The starting design was an antibody Fv, a pair of heavy and light variable domains, modelled against a SiaC family regulatory phosphoprotein domain-containing protein from Campylobacterales.

Target sequence: MNLFHMEQTKFTPEVFLDPEKMEMKFIGKSYPENAFEFYMPILDWIHEFFQKKNHETIKVNFEIVYFNSSSSKVFFDIFDLFEEAQADGSHIVINWIYDSDNDTAEEAGEDFRDDFENLTINLIGK

Starting design: VH: QVQLVQSGAEMKKPGASVKVSCKASGYTFTSSNIHWVRQAPGQGLEWMGWIRPENGKTNYAQKFQDWVTMTRDTSINTAYMELRLRSDDTAVYYCARKKKRIKGRAISDWGQGTLVTVSS VL: DIQMTQSPSFLSASVGDRVTITCRASQGDIGFLAWYQQKPGKAPKLLIYANDDLQRGVPSRFGGSGSGTEFTLTISSLQPEDFATYYCQQYNFRYSTFGPGTKVEIK

A model of the two together, with the target as the first chain:
């Protein structure tokens, strides 16, 4: 399974999915015109990744400055995949990373942590 | 069974303060923000703000920033909204919360409302 | 602050009618939008969240759509219990804003 990398744009985050290091990173802004189209290959990669047995902790970093409602809906889908994988025996640690003066990003992370109580979601202010 | 049970109706004069309580049961009190929403007679809904019971963090609508104080007591699963009253603050005051897995900040569980009447 | 408008502010309809209520935001790319039903003397009831997701226990005749600045609530076949006031609500920034309401009455 190959490393997946998409460069950041004005409207979409950098996405770095590393199957060797067991790392996933989402960095930047997320308000694509078509969130389903942008995220579909990412969701496909993540789904395929968890079909194979993973014995190590998978580290997932979200460092999203802000995002639109369609991206938020996709983030729920991504977290649903993580919950399914964890129920199947994967170990997943999610870091929600935000600037300490960005109340909107912090509050979004709190909302995801509240909604996904069975996932480990660390809120990290910097 | 999620329940948000509010304190009873109050009659106040302009310049007084009112403190409305909201006792939560049927869920983990610290796992969800408590919103306060008011509705003047015959008028629409007006969002006042929220409190995060876990740590007491608040976020007030700009209109209410200098007027409202939201607090909580996690030992008795109770949120409070205190408002410095003017003559136009007659309204039903609701507490409410978001149920888990409802995307965004849509409010799914509401208290029964507390009528606060402000008269001279 | 984001201002929300609703149209129409009032409508009269018959049982069986298709009803469409529109909610519009003053700024684009707001957060999620929700729809509430309120009957006199009662707390509001959540119908639709996240623009188009139906709340559990809400009849399938209710549907939501829209994005950006314009959103609609549709009732595909109005029932007697649907005569109420309907509010939209947005959350995009640190603030949440309700629309002014649309009252639906029997014709």
């Amino acid at each position: 399974m190959n490393l997946f990398h998409m460069e950041q744009t004005k409207f979409t985050p950098e996405v770095f999915l590393d199957p060797e290091k067991m790392e996933m990173k989402f960095i930047g802004k997320s308000y694509p015109e078509n969130a389903f189209e942008f995220y579909m290959p990412i969701l496909d990669w993540i789904h395929e990744f968890f079909q194979k047995k993973n014995h190590e902790t998978i580290k997932v970093n979200f460092e999203i400055v802000y995002f639109n409602s369609s991206s938020s809906k996709v983030f729920f889908d991504i977290f649903d995949l993580f919950e399914e994988a964890q129920a199947d025996g994967s170990h997943i640690v999610i870091n929600w990373i935000y600037d300490s003066d960005n109340d909107t990003a912090e509050e979004a992370g709190e909302d995801f942590r509240d909604d996904f109580e069975n996932l480990t979601i660390n809120l990290i202010g910097k | 069974q999620v329940q948000l049970v509010q304190s009873g109706a109050e009659m106040k004069k302009p310049g007084a303060s009112v403190k409305v309580s909201c006792k939560a049961s049927g869920y983990t009190f610290t796992s969800s923000n408590i919103h306060w929403v008011r509705q003047a007679p015959g008028q629409g809904l007006e969002w006042m703000g929220w409190i995060r019971p876990e740590n007491g963090k608040t976020n007030y609508a700009q209109k209410f920033q200098d007027w409202v104080t939201m607090t909580r007591d996690t030992s008795i699963n109770t949120a409070y909204m205190e408002l410095r009253l003017r003559s136009d603050d007659t309204a039903v005051y609701y507490c409410a919360r978001k149920k888990k897995r409802i995307k965004g900040r849509a409010i799914s569980d509401w208290g029964q409302g507390t009528l606060v009447t402000v008269s001279s | 602050d984001i201002q929300m408008t609703q149209s129409p502010s009032f409508l009269s309809a018959s049982v069986g009618d298709r009803v469409t209520i529109t909610c519009r935001a003053s700024q684009g790319d707001i957060g999620f939008l929700a729809w509430y039903q309120q009957k006199p003397g009662k707390a509001p009831k959540l119908l639709i969240y996240a623009n188009d997701d139906l709340q559990r226990g809400v009849p399938s005749r209710f549907g939501g759509s829209g994005s950006g600045t314009e959103f609609t609530l549709t009732i595909s076949s109005l029932q007697p219990e649907d005569f109420a006031t309907y509010y939209c609500q947005q959350y995009n920034f640190r603030y949440s804003t309700f629309g002014p309401g649309t009252k639906v009455e029997i014709k």

The Fv sat on a largely helical, acidic surface. Arginines and lysines from heavy CDR-H2, heavy CDR-H3 and light CDR-L3 formed salt bridges with target carboxylates, most of them between Asp103 and Glu117. Light CDR-L1 and CDR-L2 lay against the target helix bearing Ser69, Ser72 and Lys73.

All structures and binding outcomes here were computed from modelled interfaces, not measured. Residues are numbered sequentially along each chain, rather than by an antibody scheme. Each mutant was built on the best design so far, called the parent sequence.

## Mutant 1: heavy 52

With the parent sequence as the baseline, heavy p.Arg52His sharply lowered predicted affinity. In CDR-H2, the arginine had packed against target Glu110 and formed salt bridges with target Glu110 and Asp114, despite the nearby positive charge of target Arg113. The mutant could not be placed with confidence. Histidine is shorter and mostly uncharged, so it probably could not sustain those bridges.

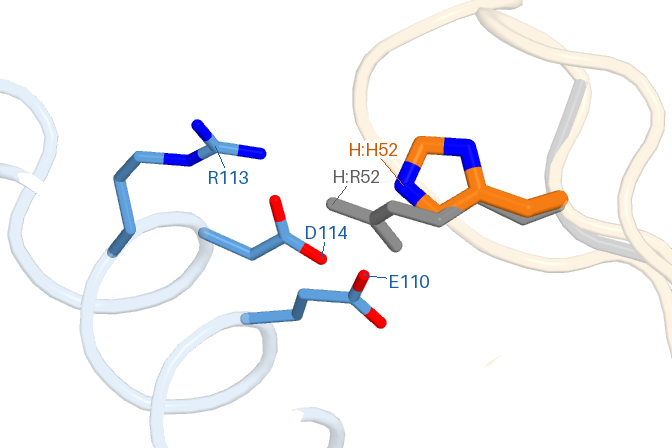
Heavy p.Arg52His is overlaid on the parent pose near target Glu110, Arg113 and Asp114, with the old side chain gray, the new one orange and target residues blue. These views use one predicted model apiece and draw its polar contacts as dashes; the description keeps to bonds found in a majority of the models.

## Mutant 2: heavy 57

The predicted binding verdict for heavy p.Lys57Thr was much worse. This CDR-H2 lysine had paired with target Glu106 and Glu107, and no reliable pose emerged without it. Threonine is polar but short and neutral, and presumably offered these glutamates too little.

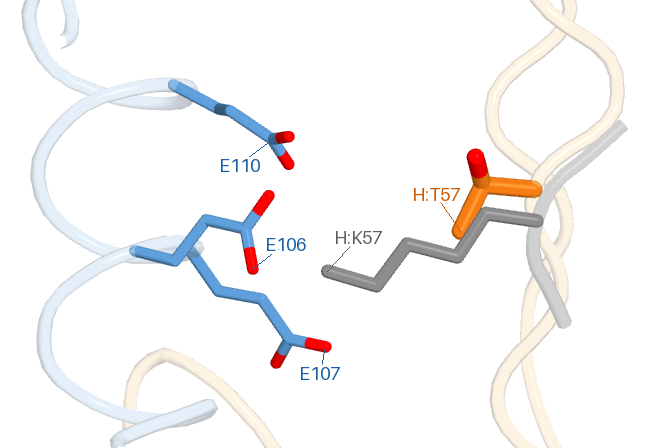
Heavy p.Lys57Thr is shown with target Glu106, Glu107 and Glu110.

## Mutant 3: heavy 52 and 101

Carrying heavy p.Arg52Val and p.Arg101Tyr, the binder was predicted to bind far worse than the parent sequence. Heavy Arg101, in CDR-H3, had bridged to target Asp80 and Glu83, hydrogen-bonded with target Asp115 and packed on target Phe116. The mutant's placement was uncertain. Both replacements removed a positive charge facing acidic residues, and their effects could not be separated.

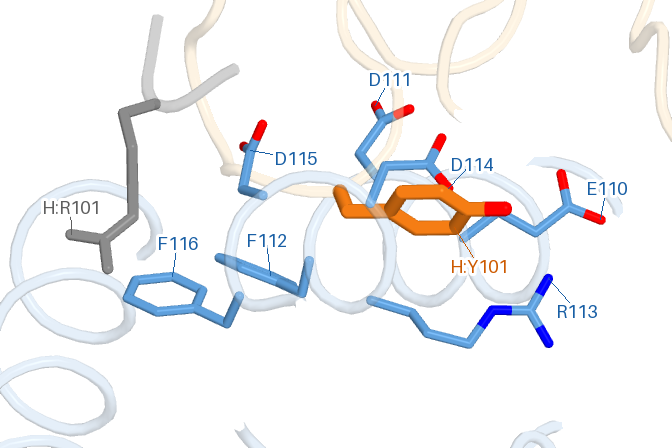
Heavy p.Arg101Tyr is overlaid on the parent pose beside target residues Glu110 through Phe116.

## Mutant 4: heavy 52

By the model's reckoning, the heavy p.Arg52Tyr variant was a much weaker binder than the parent sequence. It too lacked a dependable pose. Tyrosine offers bulk and a hydroxyl but cannot form salt bridges with target Glu110 and Asp114. Taken with histidine and valine, this suggested that the position needed charge as well as size.

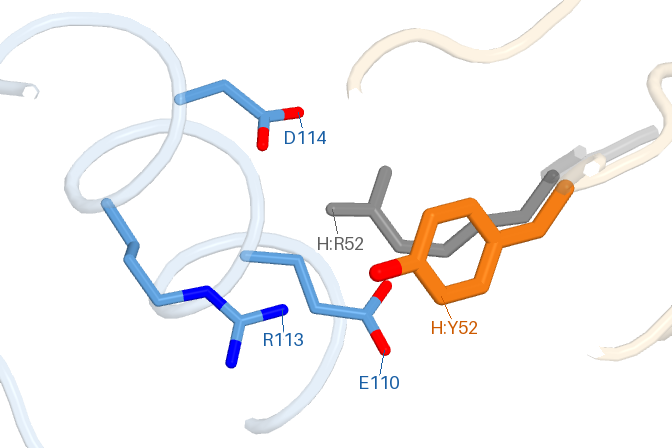
Heavy p.Arg52Tyr is overlaid on the parent pose near target Glu110, Arg113 and Asp114.

## Mutant 5: heavy 105

For heavy p.Arg105Thr, the computed verdict was strongly unfavorable. The CDR-H3 arginine had formed salt bridges with target Glu107 and Asp111 and a hydrogen bond to the backbone of target Glu107. The model found no convincing arrangement for the mutant, probably because threonine lacks the reach and charge to span that helical turn.

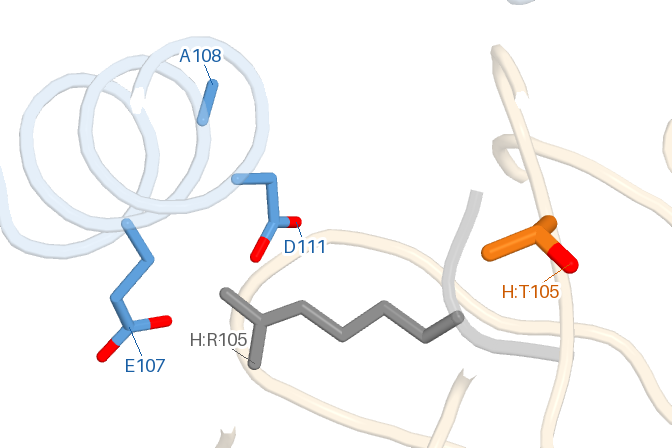
Heavy p.Arg105Thr is overlaid on the parent pose near target Glu107, Ala108 and Asp111.

## Mutant 6: heavy 32 and light 30

Relative to the parent sequence, heavy p.Ser32Gly with light p.Ile30Asp raised predicted affinity. In CDR-H1, the serine had only grazed target Asp114, whereas the glycine hydrogen-bonded to it through the backbone. In CDR-L1, the isoleucine had brushed target Ser69, and the aspartate made similarly faint contact with target Asn68 and Ser69.

Elsewhere, light Phe93 gained packing on target Ser72, Glu107 and Ala108. Light Phe32 left target Ser72, and heavy Arg101 lost its hydrogen bond to the backbone of target Asp115. The Fv may have settled differently, though neither mutation could be credited alone. Both were carried forward in the new parent sequence.

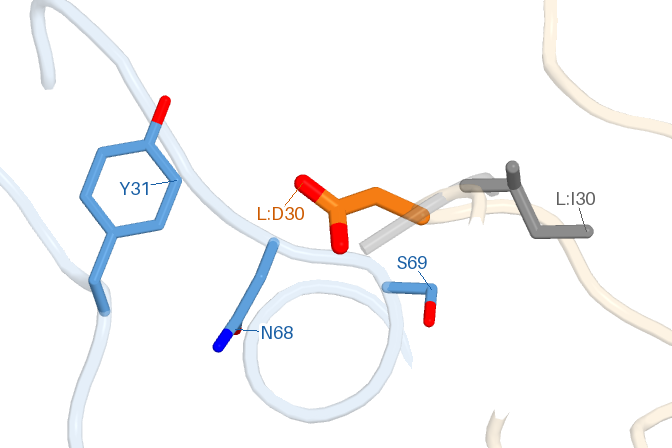
Light p.Ile30Asp is shown with target Tyr31, Asn68 and Ser69.

## Mutant 7: light 32

Predicted binding was greatly worsened by light p.Phe32Pro. The CDR-L1 phenylalanine had rested on target Ser69 and Lys73, while the mutant gave no trustworthy pose. Proline removes the broad aromatic face and constrains the backbone, and either effect might have unseated the loop.

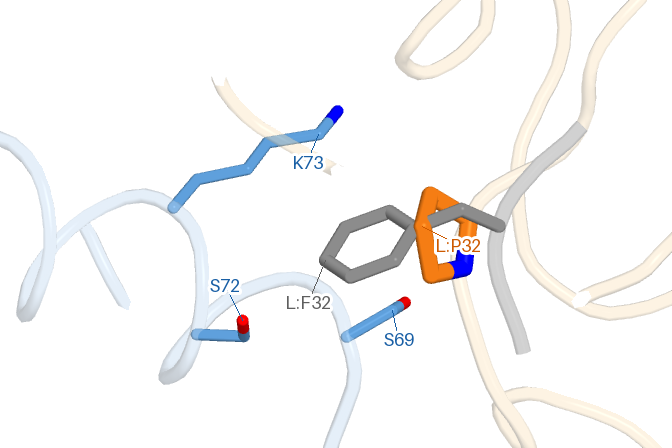
Light p.Phe32Pro is shown with target Ser69, Ser72 and Lys73.

## Mutant 8: light 53

With light p.Asp53Tyr, the binder was expected to bind better than the parent sequence. The CDR-L2 aspartate had formed a salt bridge with target Lys73, and the tyrosine packed against that lysine instead. Heavy Arg101 gained backbone hydrogen bonding with target Asp115, and heavy Arg105 gained packing on target Glu107.

A ring can lie along the hydrocarbon stem of a lysine. Since light Asp52 already paired with target Lys73, packing may have been worth more than another negative charge. This mutant became the parent sequence.

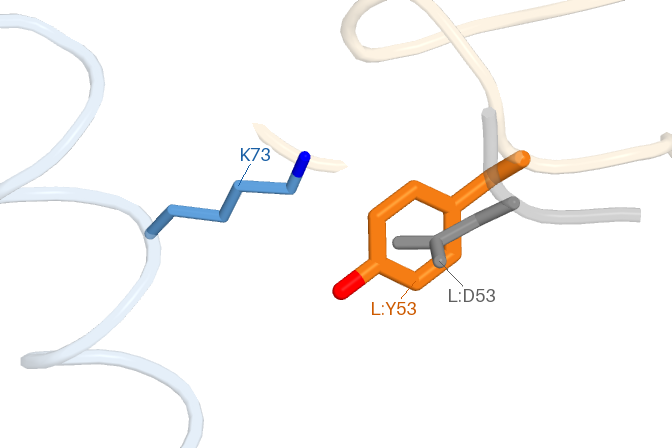
Light p.Asp53Tyr is shown with target Lys73.

## Mutant 9: light 29 and 31

The model rated the variant with light p.Asp29Glu and p.Gly31Leu a weaker binder than the parent sequence. In CDR-L1, the aspartate had just reached target Ser69, and the glutamate made no consistent contact. The glycine's backbone hydrogen bond to target Ser69 gave way to a glancing touch from leucine.

Light Phe32 and Phe93 gained some packing, but heavy Lys98 and Arg105 lost salt bridges to target Asp111 and Glu110, respectively. Leucine may have hindered the loop's close approach, although it was not tested alone.

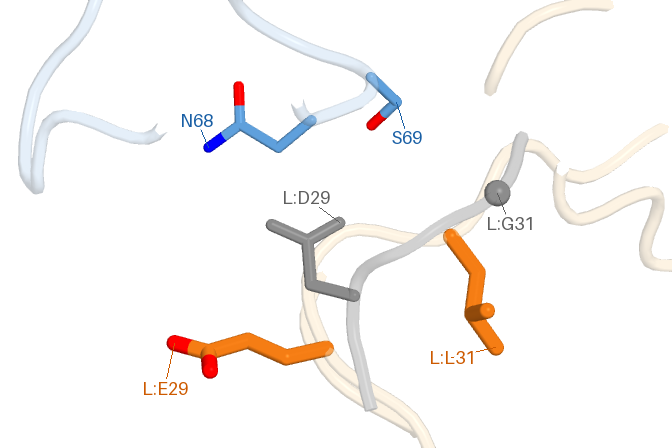
Light p.Gly31Leu and p.Asp29Glu are shown with target Asn68 and Ser69.

## Mutant 10: heavy 54 and light 50

For heavy p.Glu54Arg with light p.Ala50Met, the predicted verdict was unfavorable. The CDR-H2 glutamate had paired with target Arg113. The arginine bridged to target Glu110 instead, but put a like charge beside target Arg113. In CDR-L2, methionine packed on target Lys73 and Phe76, replacing alanine's backbone hydrogen bond to that lysine.

Salt bridges shifted: heavy Arg52 traded target Asp114 for Glu107, heavy Arg105 lost target Glu110, and heavy Lys103 gained target Asp80. Either mutation could have been responsible, but added positive charge did not guarantee a gain on this acidic surface.

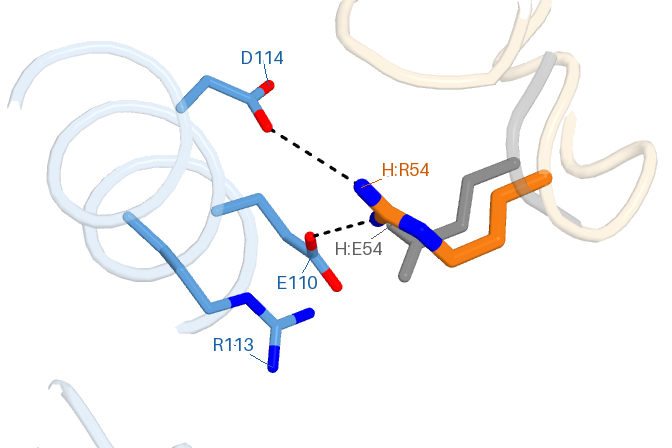
Heavy p.Glu54Arg is shown with target Glu110, Arg113 and Asp114.

## Mutant 11: heavy 57

Against the parent sequence, heavy p.Lys57Leu cut predicted affinity steeply. The lysine had still bridged to target Glu106 and Glu107, and the mutant's pose was unresolved. With hydrophobic leucine faring like polar threonine, the long, positively charged side chain was probably what mattered.

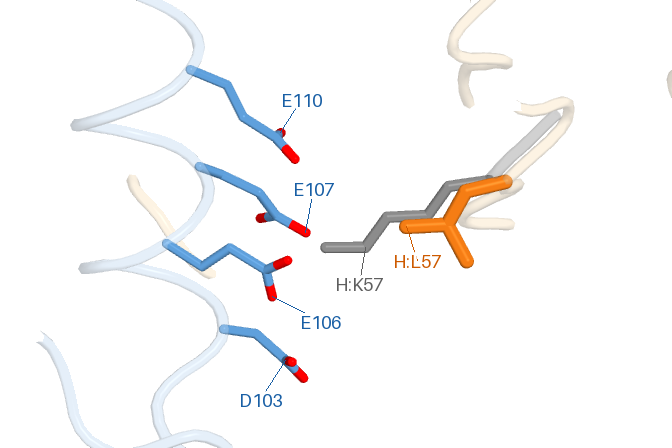
Heavy p.Lys57Leu is overlaid on the parent pose near target Asp103, Glu106, Glu107 and Glu110.

## Mutant 12: light 53

The computed binding verdict for light p.Tyr53Arg was far worse. Where tyrosine had packed on target Lys73, arginine brought a like charge close to it. Heavy Arg101 lost its backbone hydrogen bond to target Asp115 and its packing on target Phe116, and heavy Arg105 stopped packing on target Glu107. Repulsion plausibly explained why arginine did so poorly where aspartate had been tolerated.

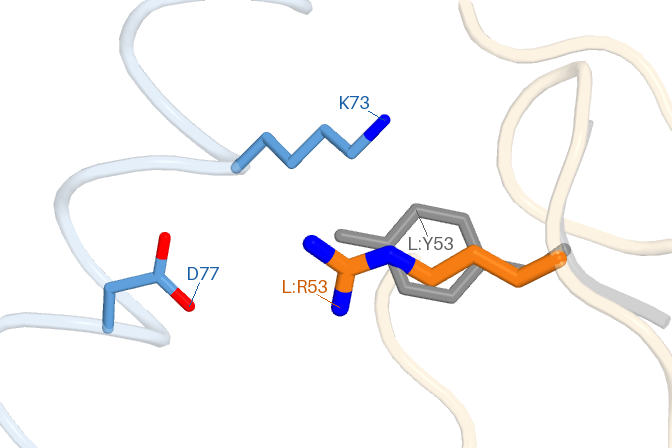
Light p.Tyr53Arg is shown with target Lys73 and Asp77.

## Mutant 13: heavy 50 and light 53

Carrying heavy p.Trp50Tyr and light p.Tyr53Ser, the binder was predicted to bind less well than the parent sequence. In CDR-H2, tryptophan's packing on target Glu107 became a hydrogen bond from tyrosine, and heavy Lys57 lost its salt bridge to that glutamate. The serine left target Lys73 and found no stable partner. Both mutations gave up aromatic packing, a likely cost that could not be divided between them.

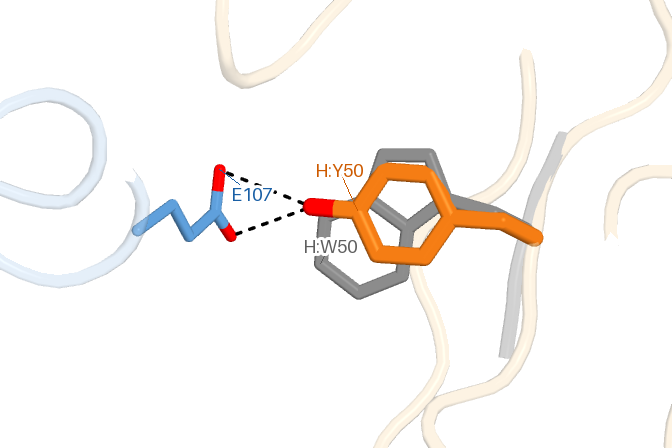
Heavy p.Trp50Tyr is shown with target Glu107.

## Mutant 14: heavy 103 and light 93

In the model's estimate, the variant with heavy p.Lys103Tyr and light p.Phe93Gln was a weaker binder than the parent sequence. The CDR-H3 lysine had packed on target Lys73 and Phe76 and bridged to target Asp77; tyrosine kept only the contact with target Lys73. The CDR-L3 phenylalanine had lain across target Ser72, Phe76, Glu107, Ala108 and Asp111; glutamine retained only target Glu107 and Ala108.

Heavy Lys98 and Arg105 also lost salt bridges. Uncovering the hydrophobic target Phe76 may have contributed, and both mutations had a part in that.

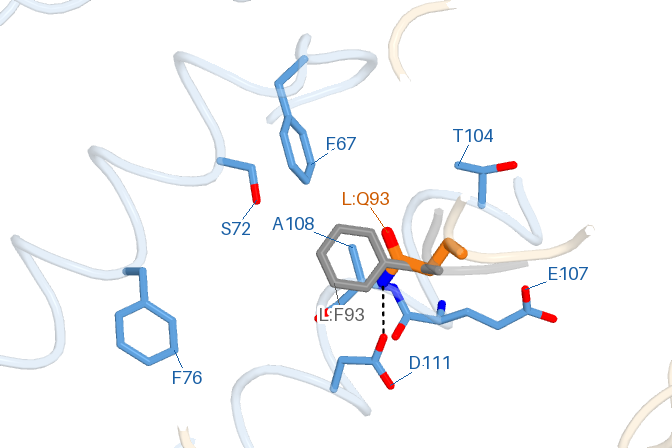
Light p.Phe93Gln is shown with target Phe67, Ser72, Phe76, Thr104, Glu107, Ala108 and Asp111.

## Mutant 15: light 52 and 94

For light p.Asp52Arg with p.Arg94Asn, the modelled verdict was heavily unfavorable. The CDR-L2 aspartate had paired with target Lys73, while the CDR-L3 arginine had packed against and bridged to target Asp103 and Glu107. No credible pose was obtained. One mutation reversed a complementary charge and the other removed one, so either might have sufficed.

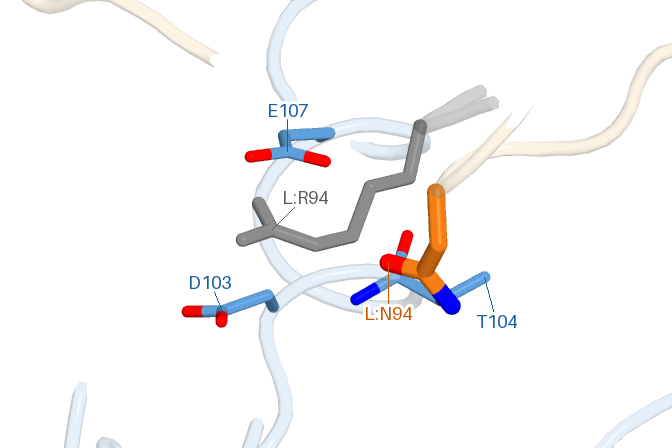
Light p.Arg94Asn is overlaid on the parent pose near target Asp103, Thr104 and Glu107.

## Mutant 16: heavy 104 and light 93

Compared with the parent sequence, heavy p.Gly104Pro with light p.Phe93Leu greatly reduced predicted affinity. The CDR-H3 glycine had lightly touched target Phe76 and Asp111, which the light phenylalanine also packed against. The mutant could not be positioned reliably. Proline may have distorted the loop, or leucine may have covered too little of the surface.

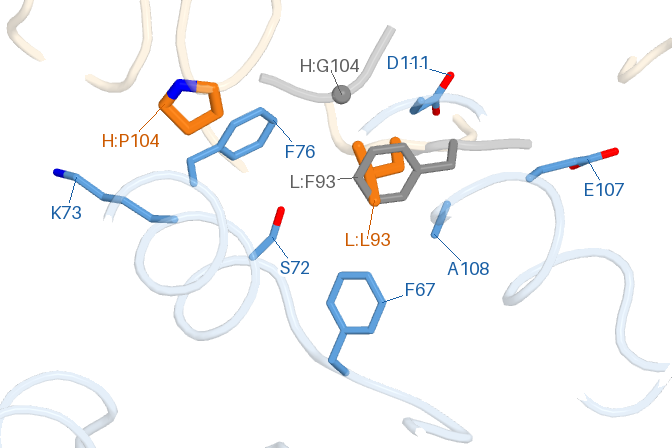
Light p.Phe93Leu and heavy p.Gly104Pro are shown with target Phe67, Ser72, Lys73, Phe76, Glu107, Ala108 and Asp111.

## What the predictions favor

The best design overall was mutant 8, combining heavy p.Ser32Gly, light p.Ile30Asp and light p.Asp53Tyr. It had a confidently modelled interface and was predicted to bind far better than the starting design.

Final design: VH: QVQLVQSGAEMKKPGASVKVSCKASGYTFTSGNIHWVRQAPGQGLEWMGWIRPENGKTNYAQKFQDWVTMTRDTSINTAYMELRLRSDDTAVYYCARKKKRIKGRAISDWGQGTLVTVSS VL: DIQMTQSPSFLSASVGDRVTITCRASQGDDGFLAWYQQKPGKAPKLLIYANDYLQRGVPSRFGGSGSGTEFTLTISSLQPEDFATYYCQQYNFRYSTFGPGTKVEIK

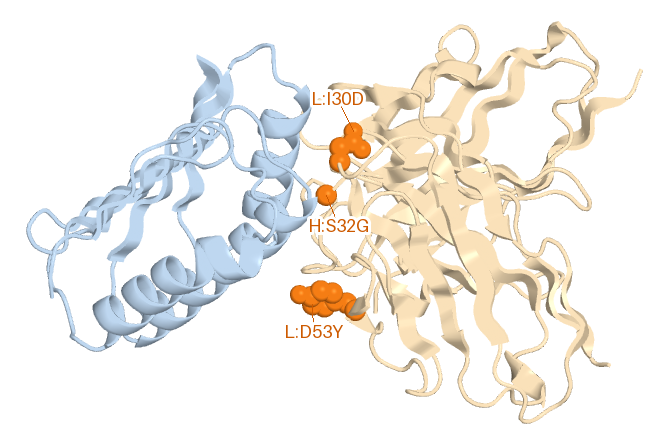
The whole final complex is shown with the target pale blue, the binder pale orange and side chains that differ from the start as orange spheres.

The predictions favored long, positive side chains facing the target's acidic residues. The evidence was clearest for heavy Arg52, Lys57 and Arg105, where single mutations were very costly. Heavy Arg101, heavy Lys103 and light Arg94 fitted the same pattern but were changed only in pairs. At the target's basic spots, the best design kept acids, with heavy Glu54 facing Arg113 and light Asp52 facing Lys73.

Aromatic packing was favored at light Phe32 and Tyr53, around target Lys73, and more tentatively at light Phe93 and heavy Trp50. Glycines at heavy 32 and light 31 accompanied close backbone hydrogen bonds. The changes to avoid, by these predictions, were neutralizing the salt-bridging arginines and lysines, shrinking the contacting rings, putting proline in the contact loops, and placing positive charge beside target Lys73 or, less certainly, adding more beside target Arg113.